Student: A methionine on one of the target's helices lies among the antibody's heavy-chain loops. The target is a UbiC transcription regulator-associated domain-containing protein from Clostridia, possibly just one domain of it.

Target sequence: MEREVQMRHMFEELTGYESRDVKLKMDGYPASPMQIVQAHMLREETVYMRDYILDERGNVKELCFHRVTNK

Starting antibody Fv: VH: QVQLVQSGAEVKKPGASVKVSCKAFGYTFTSNDIHWVRQAPGQGLEWVGWIFPNSGTTNYAQKFQGRVTMTRDTSISTAYMELSRLRSDDTAVYYCARVSLFFPGLDIWGQGTMVTVSS VL: DIQMTQSPSSVSASVGDRVTIACRASESVEKFLNWYQQRPGKAPQLLIYAASNLASGVPSRFSGSGSGTDFTLTINSLQPEDFATYYCQQLYNGFATFGGGTKLEIK

How do the two fit together?

Tutor: All the structures and binding outcomes here are predictions, not measurements. Your methionine is M34. Target residues have no prefix, while H: and L: mark the antibody's heavy and light chains, each numbered sequentially. H:N32, H:V99 and H:L101 surround M34, and H:D33 hydrogen-bonds to nearby S32 and Q35. The CDR-H3 backbone bonds to Q38, and the light chain meets Y29, L42, R43 and R67. Each mutant is built on and compared with the template, meaning the best design so far.

Student: What happens with H:D33L + H:F102N?

Tutor: A large predicted loss, so the start remains the template. Leucine cannot make H:D33's side-chain hydrogen bonds from CDR-H1, and asparagine lacks the CDR-H3 ring that lies against R8, V37 and M41. The mutant has no reliably placed complex, so its contacts are unknown, and either swap could be responsible.

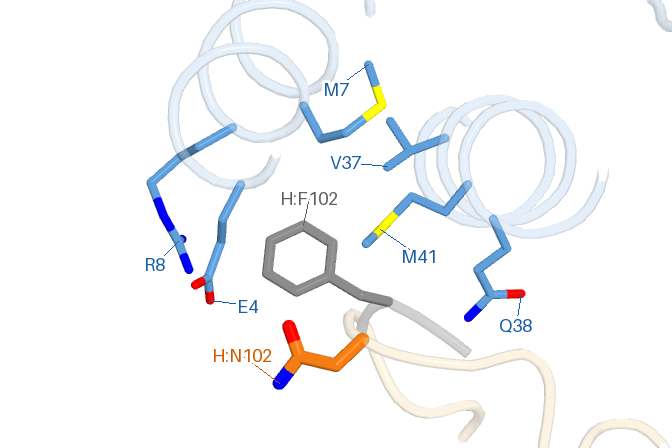
H:F102N is overlaid on the earlier design's pose near R8, V37 and M41, with the old side chain gray, the new one orange and target residues blue. Each close-up shows one of several predicted models, with close polar atoms joined by dashes; the text counts only contacts that most of the models share.

Student: And H:T58S + L:G94N?

Tutor: This mutant outperforms the start in silico and becomes the template. In CDR-L3, asparagine rests against Q35, which glycine only grazes. In CDR-H2, serine brushes P30, where threonine has no stable contact. Elsewhere, L:E30 and L:Y92 gain hydrogen bonds to E44 and R43 respectively, although L:E30 also nears E44's negative charge and H:N32 and H:F102 lose some packing. Neither swap can be credited alone.

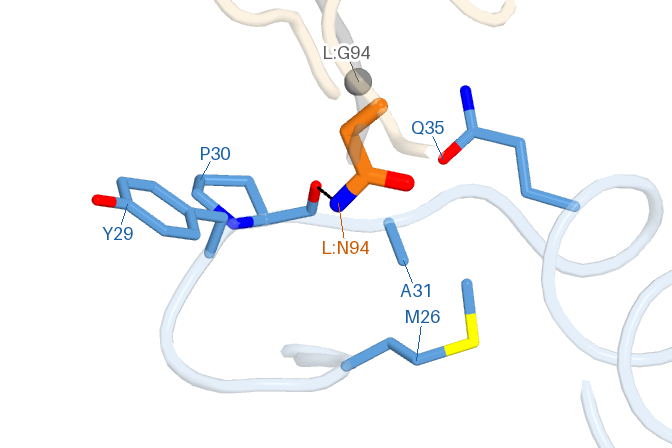
L:G94N is shown with Y29, P30 and Q35.

Student: How does H:T57S + H:F103N fare?

Tutor: It brings a predicted gain, and both swaps join the template. Locally, both give up contacts: H:57 trades a hydrogen bond to E18 for light touches on E18, P30 and A31, and H:103 leaves L42. However, H:N32 returns to M34, and H:L101 now reaches M7 and F11. Better seating on that hydrophobic patch may outweigh what is lost.

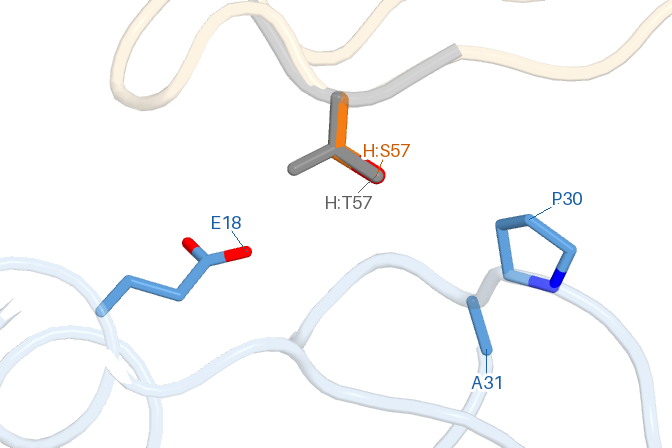
H:T57S appears beside E18, P30 and A31.

Student: What about H:N59G in CDR-H2?

Tutor: The prediction is essentially unchanged, so the template stays. Asparagine leans on P30 and glycine makes no lasting contact, which suggests that this bit of packing is dispensable.

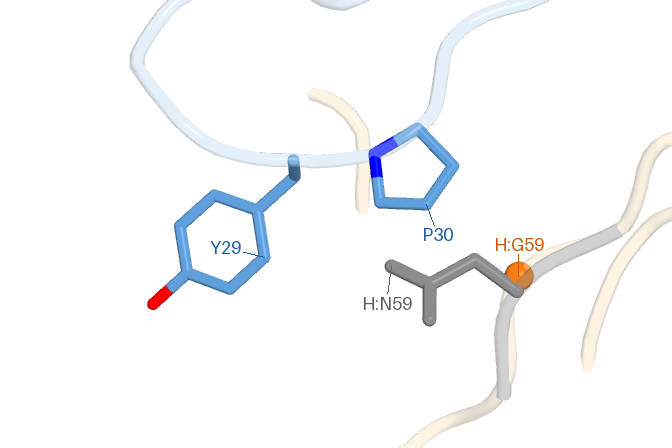
H:N59G is drawn with Y29 and P30.

Student: L:N94G restores the starting residue. What does that do?

Tutor: It is about level in silico, and the template keeps asparagine. Packing against Q35 fades to a graze at no evident cost. In this background the asparagine seems unnecessary, which cautions against crediting it with the earlier gain.

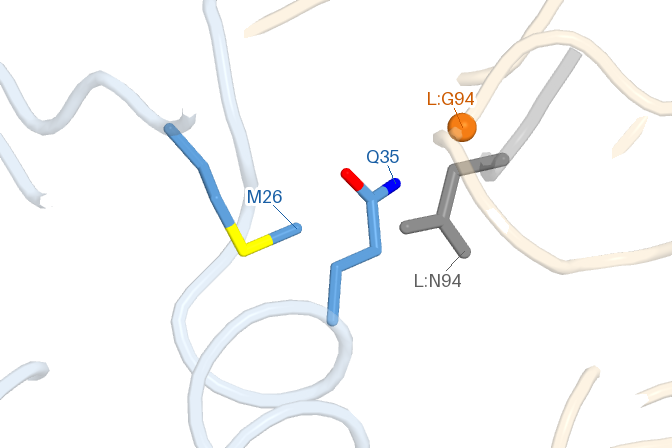
L:N94G is shown near M26 and Q35.

Student: What comes of H:D33T + H:L101Q?

Tutor: It underperforms badly in silico and is set aside. In the template, H:D33 bonds to S32 and Q35, while H:L101 nestles among M7, R8, F11, M34 and V37. Threonine removes the carboxylate, and glutamine would bring a polar amide to a mostly oily patch. Both are plausible costs, but there is no dependable model of this complex to separate them.

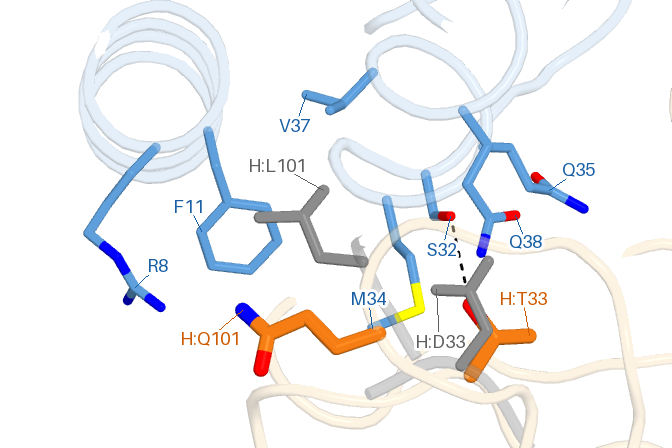
H:D33T + H:L101Q is shown with F11, S32, M34, Q35 and V37.

Student: And H:S100N in CDR-H3?

Tutor: No appreciable change is predicted, so serine stays. Both residues hydrogen-bond to Q38 through their backbone, which probably explains the tolerance. H:L101 loses touch with M7 without an apparent penalty.

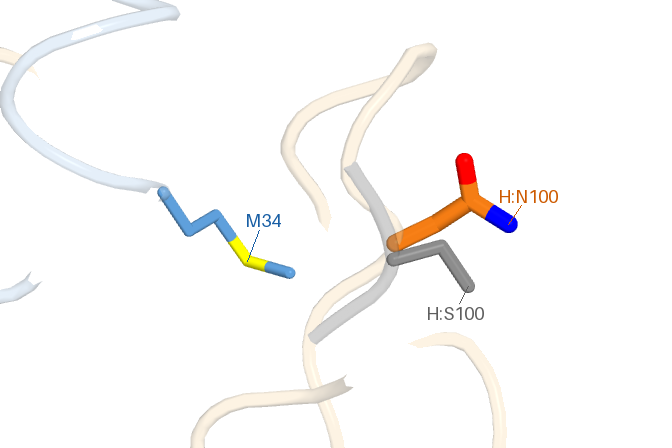
H:S100N appears next to M34.

Student: L:E30S removes a charge from CDR-L1. How does it do?

Tutor: It roughly ties with the template in silico and is not kept. Glutamate lies against R43 and E45 and bonds to the backbone of E44 and E45, whereas serine has no persistent contact. Glutamate also sits near E45's negative charge, so relief from repulsion may offset the lost bonds.

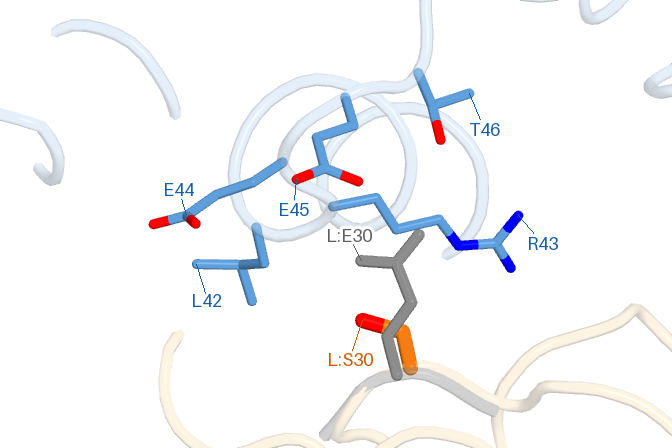
L:E30S is drawn alongside R43, E44 and E45.

Student: What about H:S100Y + L:F32L?

Tutor: The predicted outcome is neutral, leaving the template as it is. Tyrosine preserves the backbone bond to Q38, and leucine in CDR-L1 covers L42 and R43 as phenylalanine does. H:S31 also settles against F11. A hydrophobic side chain without a ring may be enough at L:32.

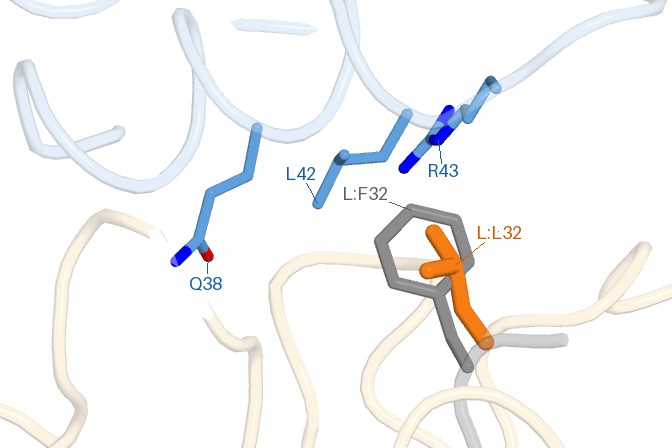
L:F32L is shown with Q38, L42 and R43.

Student: How does H:F52S turn out?

Tutor: As a predicted loss, so phenylalanine stays. Its ring extends from CDR-H2 across F11, T15, E18, S32 and P33, while serine only skims the last three. New hydrogen bonds form from H:N54 to E18 and from H:N59 to the P30 backbone, but they apparently cannot replace that broad packing surface.

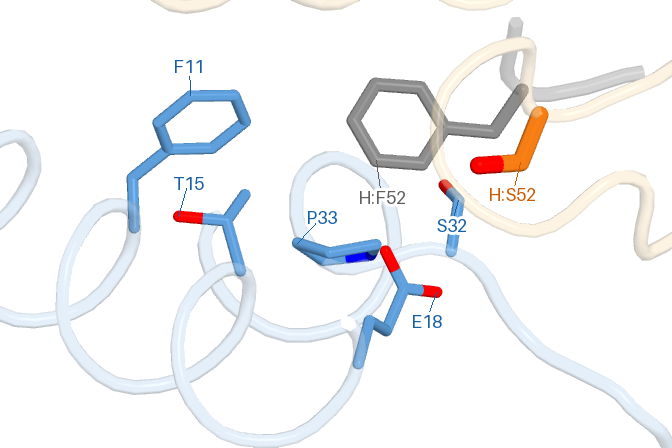
H:F52S appears among F11, T15, E18, S32 and P33.

Student: And H:S31D + H:D33A, both in CDR-H1?

Tutor: The predicted loss is large, and neither swap is kept. H:31 goes from grazing F11 and M34 to forming a salt bridge with R8, but alanine at H:33 loses the bonds to S32 and Q35 and scarcely reaches M34. H:W50 and H:N59 also come away from P30. Even with L:E30 gaining salt bridges to R43 and R67, the new charge pairs do not compensate. Losing H:D33 is the likelier cause, though it is not isolated.

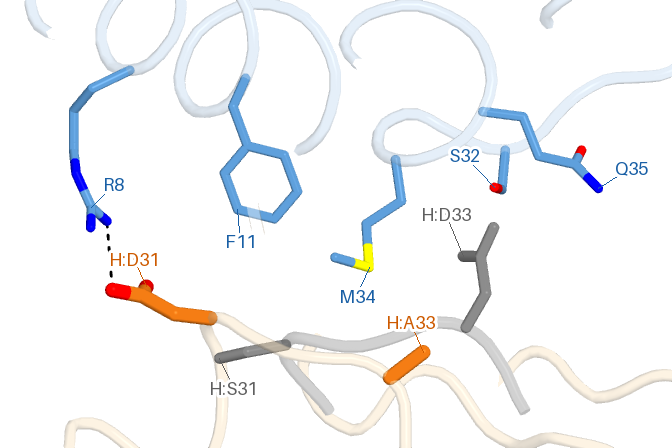
H:S31D + H:D33A is drawn with R8, S32, M34 and Q35.

Student: What does L:Y92T do in CDR-L3?

Tutor: It performs much like the template in silico, and tyrosine remains. Tyrosine lies along R43, bonds to it through the backbone and also bonds to R67. Threonine merely brushes R43. A new salt bridge from L:E30 to R43 may make up the difference.

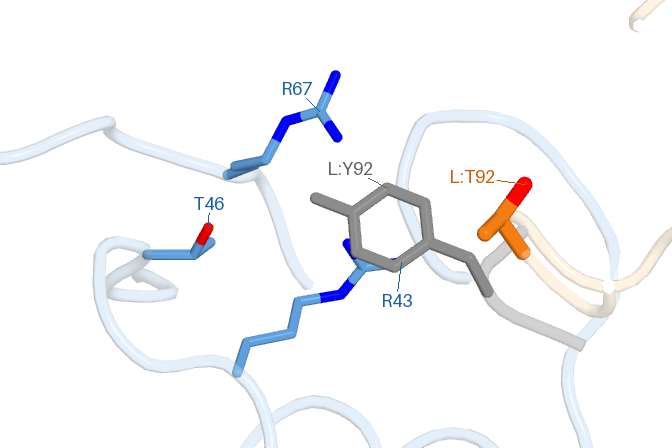
L:Y92T is shown near R43, T46 and R67.

Student: And next door, L:N93G?

Tutor: That mutant outperforms the template in silico and replaces it. Asparagine and glycine both make only glancing contact with R43. The difference appears at L:N94, which gains a hydrogen bond to the M26 backbone and settles against Y29. Glycine allows backbone angles that other residues disfavor, so it may help the loop position its neighbor.

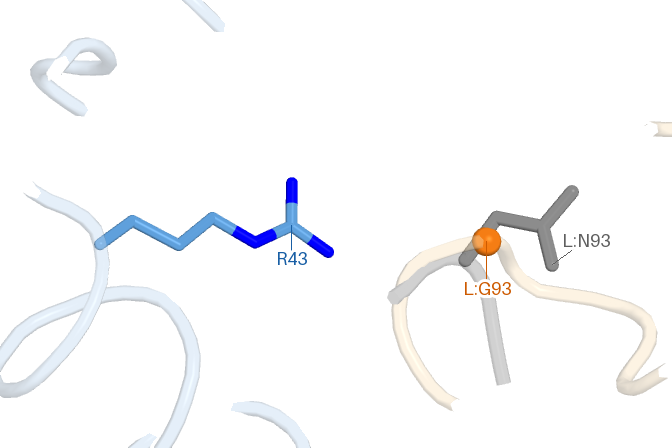
L:N93G appears beside R43.

Student: What follows from H:S58K?

Tutor: Little predicted difference, so the template keeps serine. Either residue just skims P30, and the added positive charge appears to find no partner on the target.

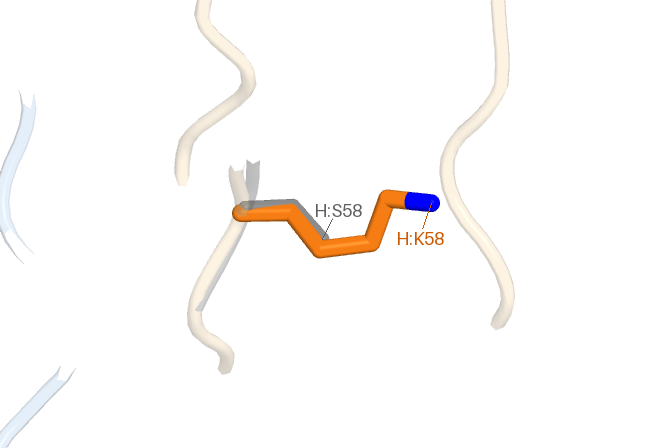
H:S58K is shown with no target residue close enough to draw.

Student: How about H:D33N + H:L101A?

Tutor: It underperforms by a wide margin in silico and is dropped. Asparagine keeps the bond to S32 but loses the one to Q35. Alanine barely reaches M34, whereas leucine contacts M7, F11, M34 and V37. The backbone bonds from H:100 and H:101 to Q38 also vanish. Polar and hydrophobic contacts suffer together, so the blame cannot be divided.

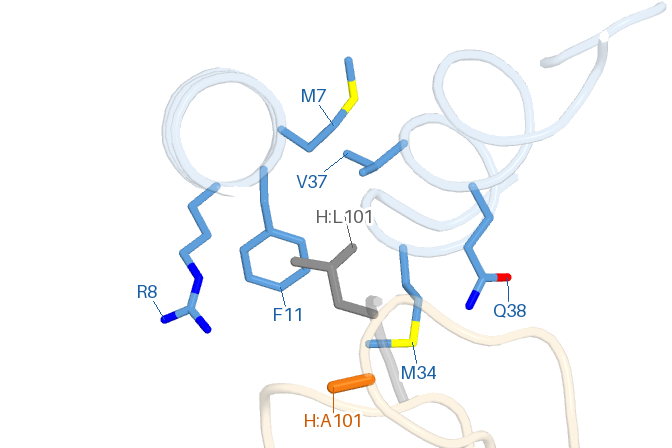
H:L101A is drawn with M7, F11, M34, V37 and Q38.

Student: What is the result of H:V99A + L:N94H?

Tutor: A draw in silico, so the template stands. Alanine in CDR-H3 retains little of valine's contact with M34. Histidine gives up the bond to the M26 backbone but lies against M26, D27 and Y29. Meanwhile H:P104 gains contact with Q38, and L:E30 loses a bond to T46. These effects may each be small, or they may cancel.

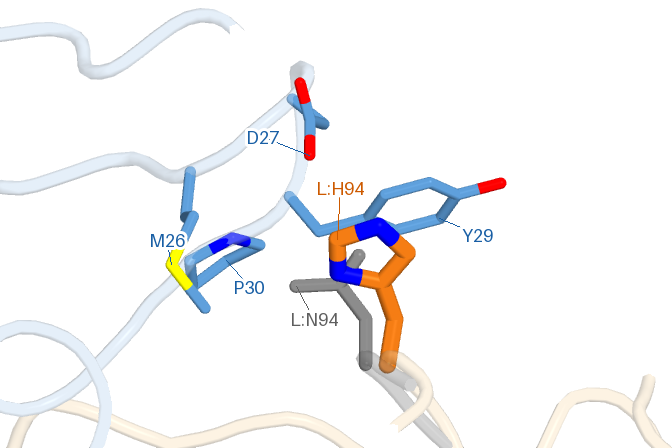
L:N94H appears with M26, D27 and Y29.

Student: And H:S31M + H:F52S?

Tutor: This pair gives a large predicted loss and is not adopted. Methionine makes fuller contact with F11 than H:S31 does, but serine at H:52 again forfeits the ring's packing, despite the same substitute hydrogen bonds. This time H:D33 also loses its bond to Q35, and L:E30 and L:Y92 lose theirs to T46. That may explain the steeper drop than with H:F52S alone, although the template differs too, so methionine is not necessarily the cause.

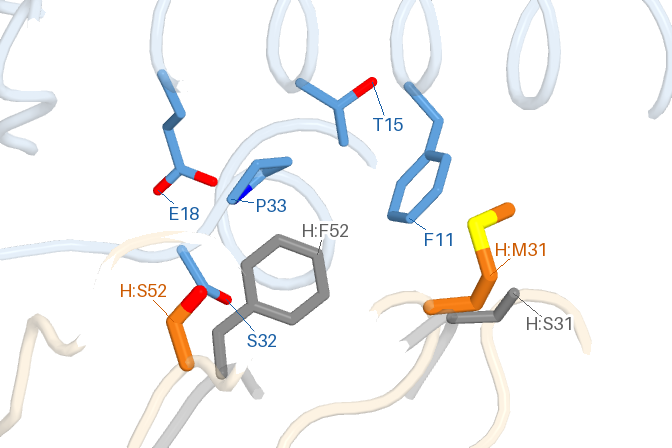
H:S31M + H:F52S is shown with F11, T15, E18 and P33.

Student: Which design comes out best overall?

Tutor: The template carrying H:T57S + H:T58S + H:F103N + L:N93G + L:G94N. It shows a large predicted gain over the start, with a confidently modelled interface.

Its sequence: VH: QVQLVQSGAEVKKPGASVKVSCKAFGYTFTSNDIHWVRQAPGQGLEWVGWIFPNSGSSNYAQKFQGRVTMTRDTSISTAYMELSRLRSDDTAVYYCARVSLFNPGLDIWGQGTMVTVSS VL: DIQMTQSPSSVSASVGDRVTIACRASESVEKFLNWYQQRPGKAPQLLIYAASNLASGVPSRFSGSGSGTDFTLTINSLQPEDFATYYCQQLYGNFATFGGGTKLEIK

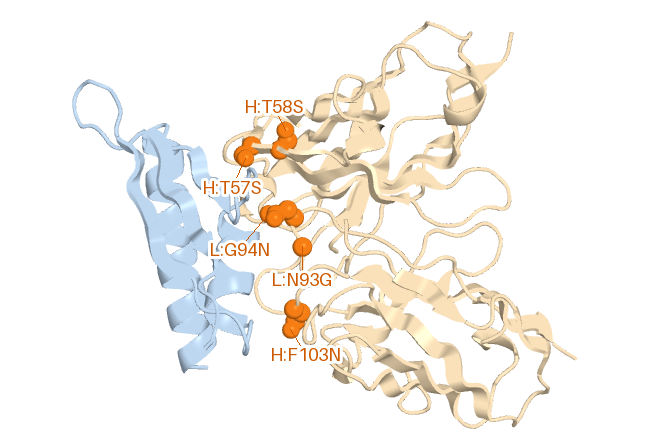
The whole final complex has the target in pale blue and the binder in pale orange, with side chains that differ from the start as orange spheres.

Student: So what does this target want from a binder?

Tutor: The predictions favor a heavy-chain core fitted around M34 and its neighbors. That means aspartate at H:33 to bond with both S32 and Q35, a hydrophobic side chain such as leucine at H:101 for M7, F11, M34 and V37, and a broad ring at H:52 spanning F11 to P33. The case for H:F52 rests on a single-swap comparison, while those for H:D33 and H:L101 are inferred from paired swaps. The best design also keeps H:W50 against P30 and Q35, and the CDR-H3 backbone bonded to Q38.

Around that core, the predictions favor glycine at L:93, apparently to bring L:94 toward M26 and Y29. They tolerate the swaps tried at H:58, H:59, H:99, H:100, L:30, L:32, L:92 and L:94. They disfavor replacing H:D33, making H:F52 or H:L101 small or polar, and relying on outlying salt bridges or hydrogen bonds to make up for a disrupted core.